A binder at this site has to satisfy two kinds of chemistry at once. Arginines and lysines, whose charges are costly to bury without a partner, lie beside nonpolar side chains on a surface built from a strand, a helix and a loop. The target is the transcriptional coactivator p15 (PC4) C-terminal domain-containing protein from Lacibacter, and the binder was a 112-residue nanobody.

Target sequence, possibly one domain of the protein: MSSNSFHIMVETKTKGKFRMEVEHYYSSAQVERFKIKGKNDRYILMEKRLDLKRQPWKVTKVDINTSNYQEAAMALRDMQDAIDSYLNQKGNKKEP

Starting nanobody: EVQLVESGGGLVQAGGSLRLSCVASGIDVEEEILAWYRQPPGNERDWVATIIDEVTLYADSVKGRFTVSRDNAKNTLYLQMNSLEPEDTATYYCWDLDDLIWGQGTLVTVSS

The predicted pose of the binder on its target:
Amino acid sequence: MSSNSFHIMVETKTKGKFRMEVEHYYSSAQVERFKIKGKNDRYILMEKRLDLKRQPWKVTKVDINTSNYQEAAMALRDMQDAIDSYLNQKGNKKEP
Amino acid sequence: EVQLVESGGGLVQAGGSLRLSCVASGIDVEEEILAWYRQPPGNERDWVATIIDEVTLYADSVKGRFTVSRDNAKNTLYLQMNSLEPEDTATYYCWDLDDLIWGQGTLVTVSS
């Protein structure tokens, strides 16, 4: 199996920290797609457009079991930031 | 400066429909996480719906009756409310998650 999965630490303003498994399941010149795994086979899908400079992230599916969707929506931005931080650390070690 | 201005509230009979508007300035509605909340008289503010990019989420009590949408050209968020019930009576607010800003609210009264 390829090493397409990694963990991120999501820190929210209201619920503290939690660790999530992320699968990088698609990559092309224009877009990368991620599955952030939740409980009970539920998940969130996001894509990052590589050809956009502004607002490259799009949330394409939210399938999670929560009673507070506003708080869950705040966590989506934190997940994007955490994935960006993970990818930037990898990218910064491969300068031309 | 970010501002959100709700409008479209009013008195409507049960079973009727109403469309609320939230006009934004200082942000682009297509780029933000936006939500509708409502506060029934004498009660706490309850979540109604959220729109995130291509995803819409709804409270169980409004699923199938309410639809959130955007008009990016008018920089406006909408809440289409159908099959209204007296329990939908509340002041409705729009909310910008990224800037933590509320609108001033618009009152919806549903008569039996």
């Amino acid at each position: 199996m390829s090493s397409n999965s990694f963990h991120i630490m999501v820190e929210t303003k209201t619920k503290g920290k939690f660790r999530m498994e992320v699968e990088h399941y698609y990559s092309s010149a224009q877009v990368e797609r991620f599955k952030i795994k939740g409980k009970n086979d539920r998940y969130i899908l996001m894509e990052k457009r590589l050809d956009l400079k502004r607002q490259p992230w799009k949330v394409t599916k939210v399938d999670i079991n929560t009673s507070n969707y506003q708080e869950a929506a705040m966590a989506l931005r934190d997940m994007q930031d955490a994935i960006d931080s993970y990818l930037n650390q990898k990218g910064n070690k491969k300068e031309p | 400066e970010v501002q959100l201005v709700e409008s479209g509230g009013g008195l409507v009979q049960a079973g009727g429909s109403l469309r609320l508007s939230c006009v934004a300035s200082g942000i682009d509605v297509e780029e933000e996480i936006l939500a509708w909340y409502r506060q029934p008289p004498g009660n706490e503010r309850d979540w109604v719906a959220t729109i995130i990019d291509e995803v819409t989420l709804y409270a169980d009590s409004v699923k199938g009756r309410f639809t959130v949408s955007r008009d990016n050209a008018k920089n406006t968020l909408y809440l289409q409310m159908n099959s209204l019930e007296p329990e939908d009576t509340a002041t409705y607010y729009c909310w910008d998650l990224d800037d933590l800003i509320w609108g001033q609210g618009t009152l919806v009264t549903v008569s039996s």

All structures and binding outcomes described here were computed, and none was measured. Numbering is sequential along each chain and follows no antibody scheme. At each step, a script made replacements in the best design so far.

The first step made E31Y in CDR1 and I52V in CDR2. The starting nanobody had no reliable placement on the target, so neither old residue had assignable contacts. The variant ranked better, and both replacements were kept. Y31 lay against target R54 and Q55, with a backbone hydrogen bond to R77, while V52 met target V59 and L76. The smaller valine may have fitted that nonpolar patch more easily, although its effect could not be separated from the tyrosine's.

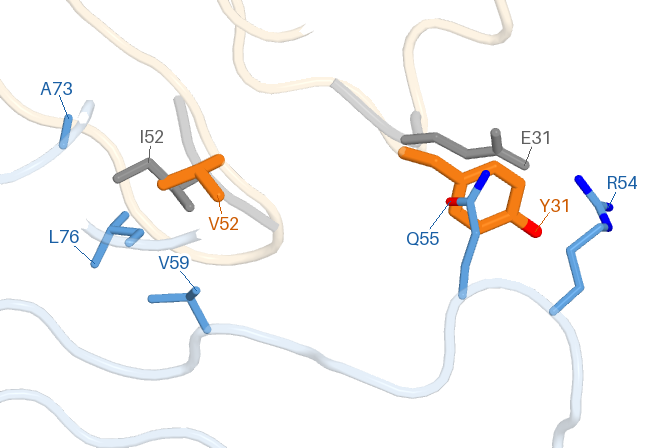
E31Y and I52V are shown with old side chains in gray, new ones in orange, and target R54, Q55, V59, A73 and L76 in blue. These views use one predicted model apiece and draw its polar contacts as dashes; the text counts only contacts that most of the models share.

The second step combined V52Y with D53M. V52 had touched target V59 and L76, and D53 had rested against K58 and V59, hydrogen-bonding to the V59 backbone. This design ranked far worse and was dropped. It could not be placed with confidence, perhaps because tyrosine crowded the patch or because methionine could not reproduce the hydrogen bond.

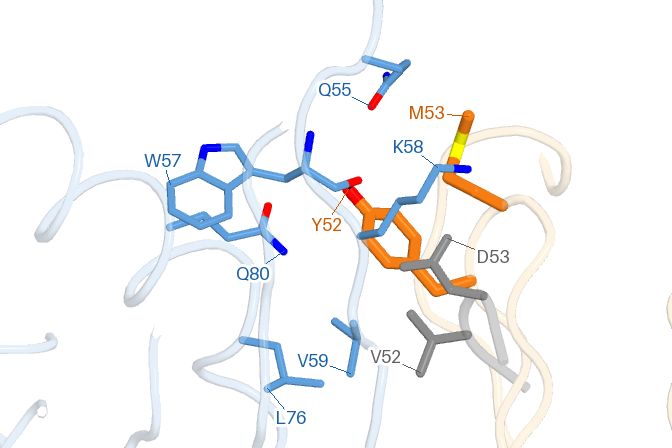
V52Y and D53M are shown near target K58, V59 and L76.

Next came Y31F and D53H, which removed the hydroxyl from the ring beside target R54 and Q55 and changed the residue bonded to the V59 backbone. The result ranked far worse, with no dependable binding geometry. Histidine can form hydrogen bonds, but its ring may have been unable to do so from the aspartate's position.

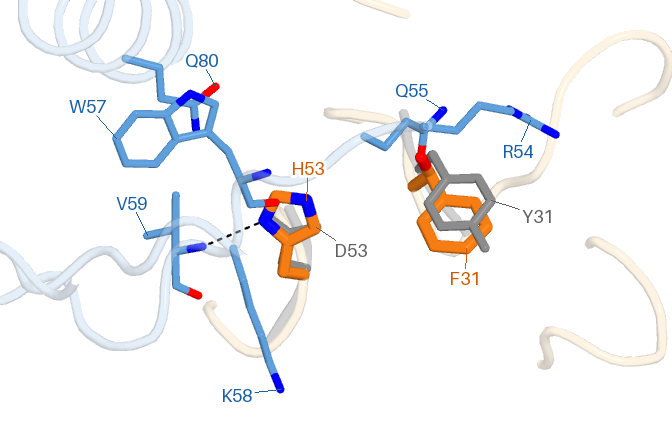
D53H and Y31F appear with target R54, Q55, K58 and V59.

Step four paired Y31F with D53F, again altering the contacts with target R54 and Q55 and with K58 and V59. It too ranked far worse and lacked a credible pose. Phenylalanine offers no polar group to the target backbone, which could explain the loss, though the shared Y31F might have harmed both variants.

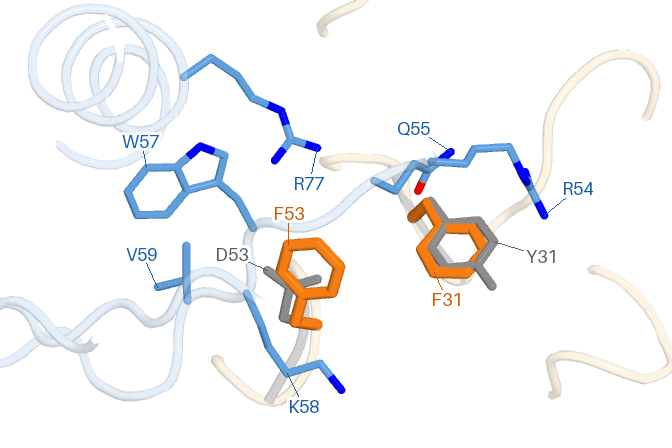
D53F and Y31F are laid onto the earlier design's pose beside target R54, Q55, K58 and V59.

In step five, D53Q replaced the hydrogen-bonding aspartate, and E54Y replaced a glutamate that had only grazed target K58 and V59. The pair ranked far worse, leaving the placement uncertain. Glutamine is polar but longer than aspartate, and removing neighboring negative charges near a target lysine probably added to the cost.

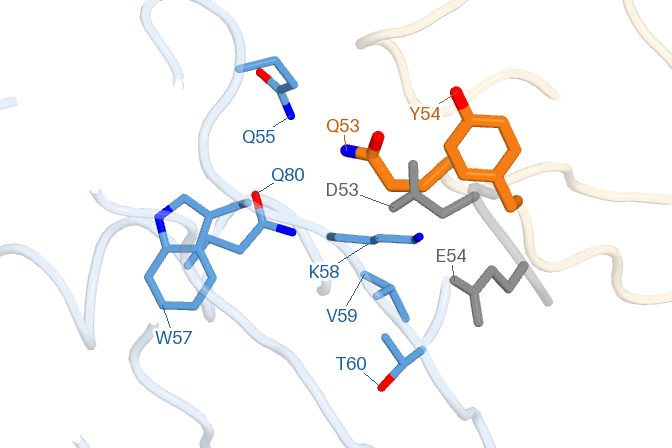
D53Q and E54Y are drawn with target W57, K58, V59 and T60.

Step six made V55A in CDR2 and D98N in CDR3. V55 had lain along the target strand from V59 to V62, and D98 had formed a salt bridge with target R77. The design ranked far worse, and no trustworthy complex emerged. Alanine would cover less of the strand and asparagine cannot pair charges with arginine, so either could have been responsible.

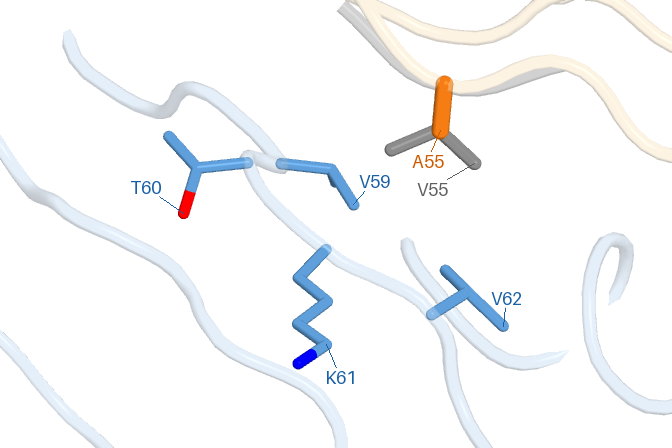
V55A is laid onto the earlier design's pose against target V59, T60, K61 and V62.

The seventh step introduced Y31D and L97Q. Y31 had leaned on target R54 and Q55, while L97 in CDR3 had touched M74. This variant ranked far better and became the best design so far. D31 formed a salt bridge with target R54 and kept the backbone hydrogen bond to R77. Q97 stayed against target M74 and added hydrogen bonds to the backbone of A73 and M74.

Elsewhere, binder I33 gained contact with target L76, binder T50 met A73, and binder D60 hydrogen-bonded to T66, while binder Y37 lost contact with Q70. Both replacements supplied polar groups with suitable partners, which plausibly fixed the nanobody's orientation more firmly, but neither was tested alone.

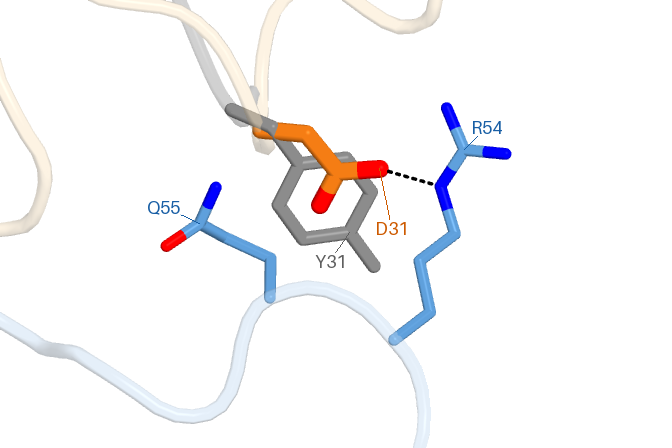
Y31D is shown beside target R54 and Q55.

From that design, step eight tried D53M with W95M. D53 had touched target K58 and bonded to the V59 backbone, and W95 had rested on M74. The variant ranked far worse and had no reliable pose. Losing the hydrogen bond, the broad tryptophan surface against the helix, or both could account for this.

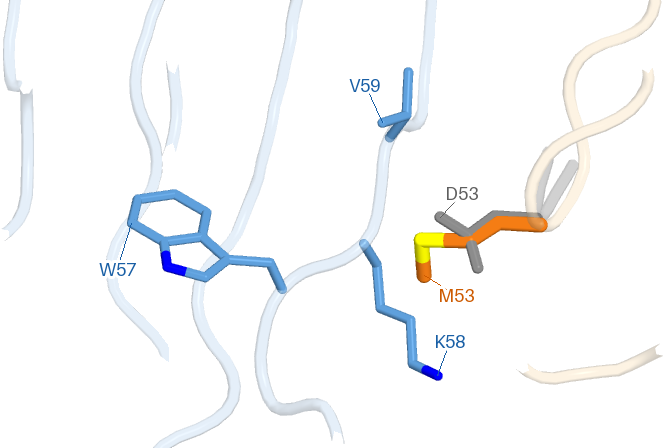
D53M is laid onto the earlier design's pose near target W57, K58 and V59.

Step nine joined D53I, at the same strand contact, to L57E, where leucine had sat against target V62 and Y69. Together they ranked far worse, and the complex could not be modelled confidently. Isoleucine has no hydrogen-bonding side chain, and glutamate would have brought a charge into largely nonpolar surroundings, so both were plausible liabilities.

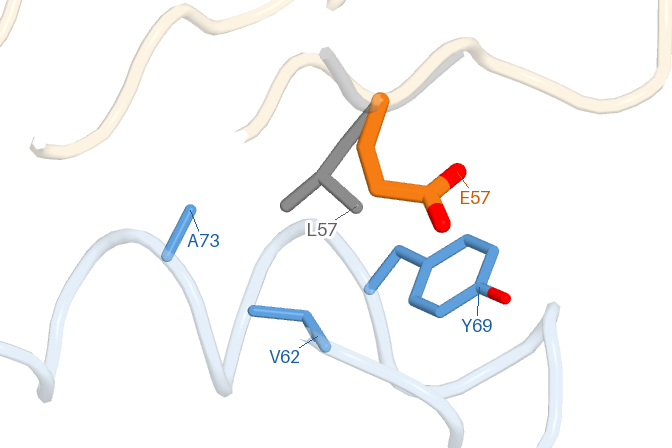
L57E is laid onto the earlier design's pose among target V62, Y69 and A73.

The tenth step made D53M and V55W, changing residues that between them had followed the target strand from K58 to V62. The outcome was a far worse ranking, without a settled placement. Tryptophan may have been too bulky for the valine's space, but D53M had already appeared in other poorly ranked designs and might have sufficed.

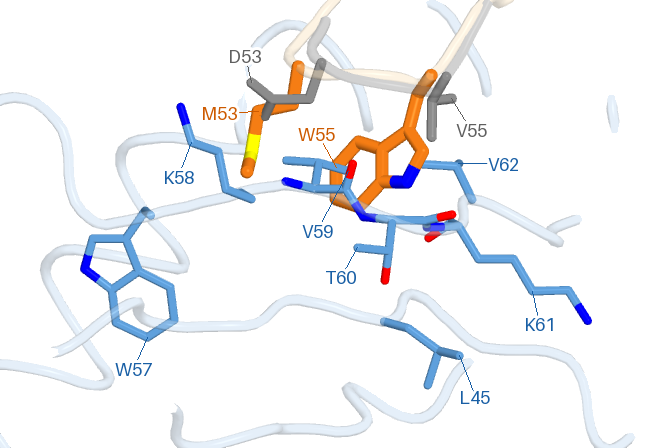
V55W and D53M are laid onto the earlier design's pose along target W57 through V62.

Step eleven changed CDR1 with D28I and E32H. D28 had made no consistent target contact, and E32 had only brushed R77. The design ranked better, and both replacements were carried forward. I28 now lay against target R54, as did binder D31, while H32 remained at the fringe of R77. Binder Q97 lost its hydrogen bond to the target M74 backbone. Isoleucine can cover the hydrocarbon stem of an arginine while aspartate pairs with its tip, which may explain the gain, although a contribution from H32 could not be excluded.

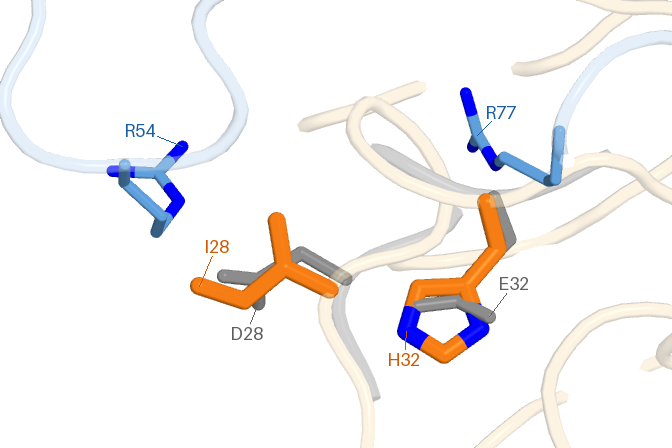
D28I and E32H appear with target R54 and R77.

In step twelve, D53I accompanied L57I. By now D53 had a salt bridge with target K58 as well as its bond to the V59 backbone, and L57 still touched V62 and Y69. This ranked far worse, with no convincing pose. Loss of the aspartate's polar contacts seemed the likelier cause, though isoleucine's different branching at position 57 could also have mattered.

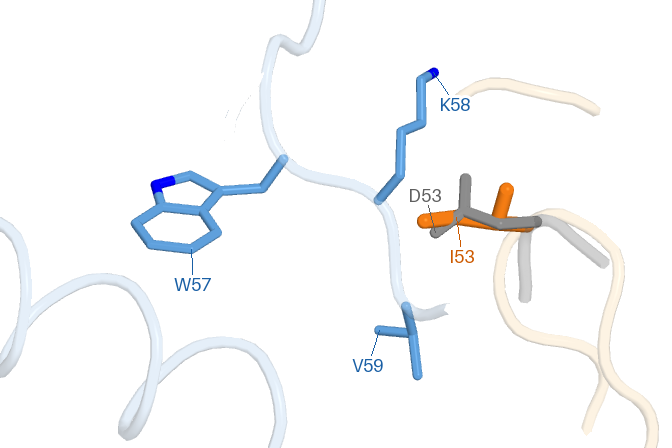
D53I is laid onto the earlier design's pose beside target W57, K58 and V59.

Step thirteen made V55T and L57M, where valine had contacted target V59 through V62 and leucine had met V62 and Y69. Although both changes roughly preserved size, the design ranked far worse and lost its defined placement. Threonine adds a hydroxyl and methionine is unbranched and flexible, suggesting that this patch was sensitive to polarity, shape or both.

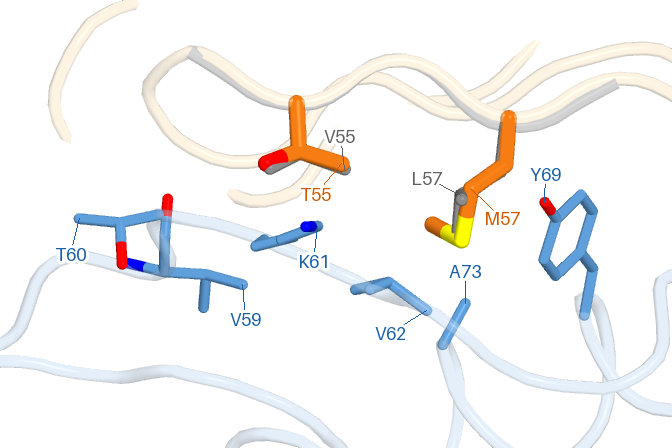
V55T and L57M are laid onto the earlier design's pose with target V59 through V62, Y69 and A73.

I28P and D98N followed in step fourteen. I28 had covered part of target R54, and D98 had paired with R77. The variant ranked far worse and could not be positioned reliably. Proline may have distorted CDR1, but another poor result involving D98N also pointed toward the lost salt bridge.

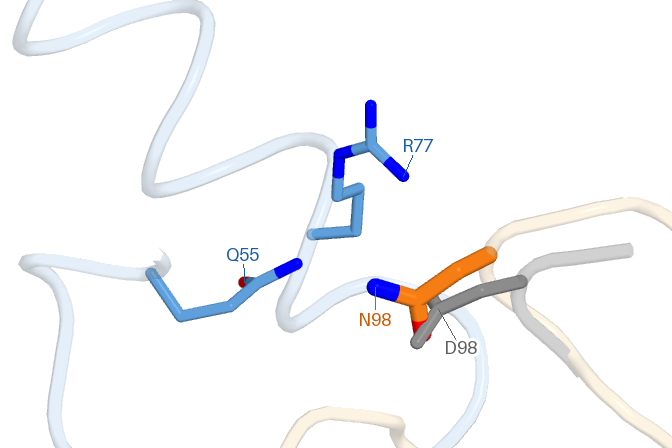
D98N is shown near target Q55 and R77.

Step fifteen combined T50I and Q97G. T50 had touched target A73, while Q97 had bonded to the A73 backbone and rested against M74. The design ranked far worse, though it retained a pose. I50 reached target Y69 and A73, but G97 had no lasting contact. Binder I33 and Y37 gained contact with target A73 and Q70, respectively, while binder D31 lost its packing against R54 and binder D60 its bond to T66. The added packing apparently did not make up for the lost interactions, and glycine may also have loosened CDR3.

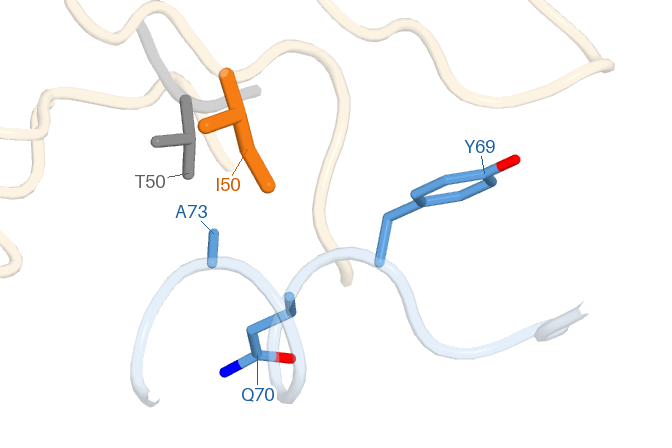
T50I is drawn with target Y69, Q70 and A73.

The sixteenth step made I33V and D98Q. I33 had lain against target L76 and R77, and D98 had held its salt bridge to R77. These replacements ranked far worse. V33 kept only the R77 contact, and Q98 had a backbone hydrogen bond to target K13 in place of the salt bridge.

Other binder contacts shifted too: D53 paired with target R77, L57 reached A73, Q97 moved its hydrogen bond from the backbone of A73 to that of M74, and D60 lost its bond to T66. The rearrangement probably failed to compensate for reduced coverage of target L76 and the missing charge at binder position 98.

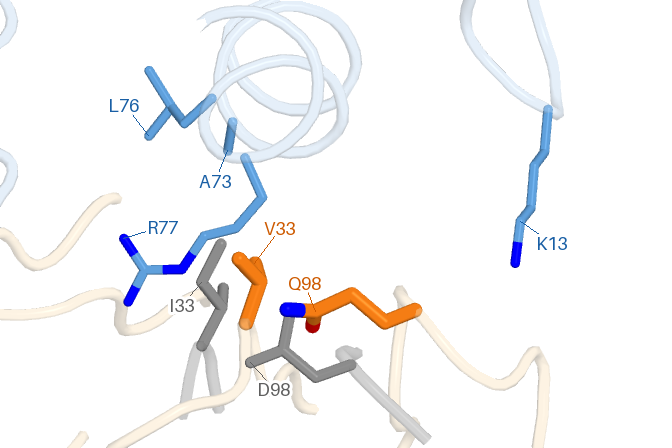
I33V and D98Q appear with target K13, A73, L76 and R77.

Step seventeen tried H32E and Q97T. H32 had made only glancing contact with target R77, whereas Q97 had engaged the A73 backbone and M74. The design ranked far worse, with no secure placement. E32 had been present in well-placed designs, so suspicion fell on the short, branched threonine. A lost hydrogen bond would not fully explain the result, since designs with leucine or glycine at position 97 had kept a pose.

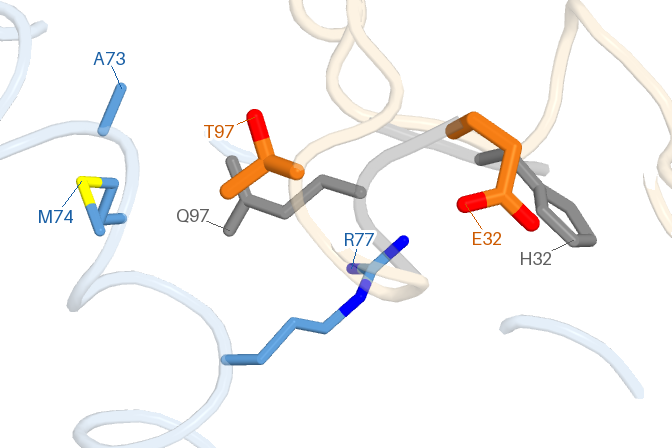
Q97T and H32E are shown with target A73, M74 and R77.

Step eighteen made I28R and E30D. I28 had rested on target R54, which E30 had only skimmed. The variant ranked about the same, and the best design so far was retained. R28 still lay against target R54 despite bringing a like charge close, and D30 made no persistent contact. Arginine's long stem may have substituted for isoleucine, suggesting that packing mattered more than charge here.

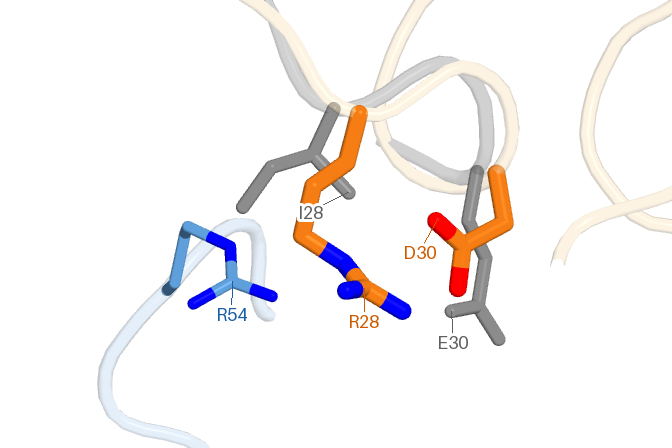
I28R and E30D are drawn beside target R54.

The best design overall came from step eleven. It carried D28I, E31D (by way of tyrosine), E32H, I52V and L97Q, ranked far better than the start, and had a confidently predicted interface.

Final nanobody: EVQLVESGGGLVQAGGSLRLSCVASGIIVEDHILAWYRQPPGNERDWVATIVDEVTLYADSVKGRFTVSRDNAKNTLYLQMNSLEPEDTATYYCWDQDDLIWGQGTLVTVSS

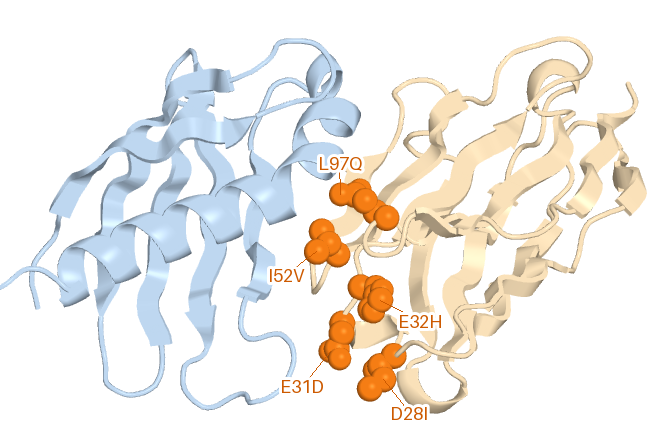
The whole final complex shows the target in pale blue and the binder in pale orange, with side chains that differ from the start as orange spheres.

For this target, the predictions favored short acidic side chains placed at particular basic residues: binder D31 at target R54, D53 at K58 and the V59 backbone, and D98 at R77. Negative charge without a partner showed no such benefit, as the design improved when the acids at binder positions 28 and 32 were replaced together. Position 28 appeared to need mainly a side chain able to lie against target R54. At binder position 97, the preferred designs had glutamine, which could both touch target M74 and hydrogen-bond to the A73 backbone.

Between these polar contacts, the predictions favored closely fitted nonpolar side chains: binder I33 against target L76 and R77, V52 against V59, V55 along the strand, and L57 against V62 and Y69. Binder W47, T50 and W95 covered the target helix at Y69, Q70, A73 and M74, and framework D60 bonded to target T66.

The changes to avoid, by these predictions, were removing the binder's aspartate at 53 or 98, shortening Q97, and altering the size, shape or polarity of the fitted nonpolar residues. Because replacements always came in pairs, these preferences remained inferences. The best supported was to keep D53, since every design that replaced it ranked far worse, whatever the accompanying change.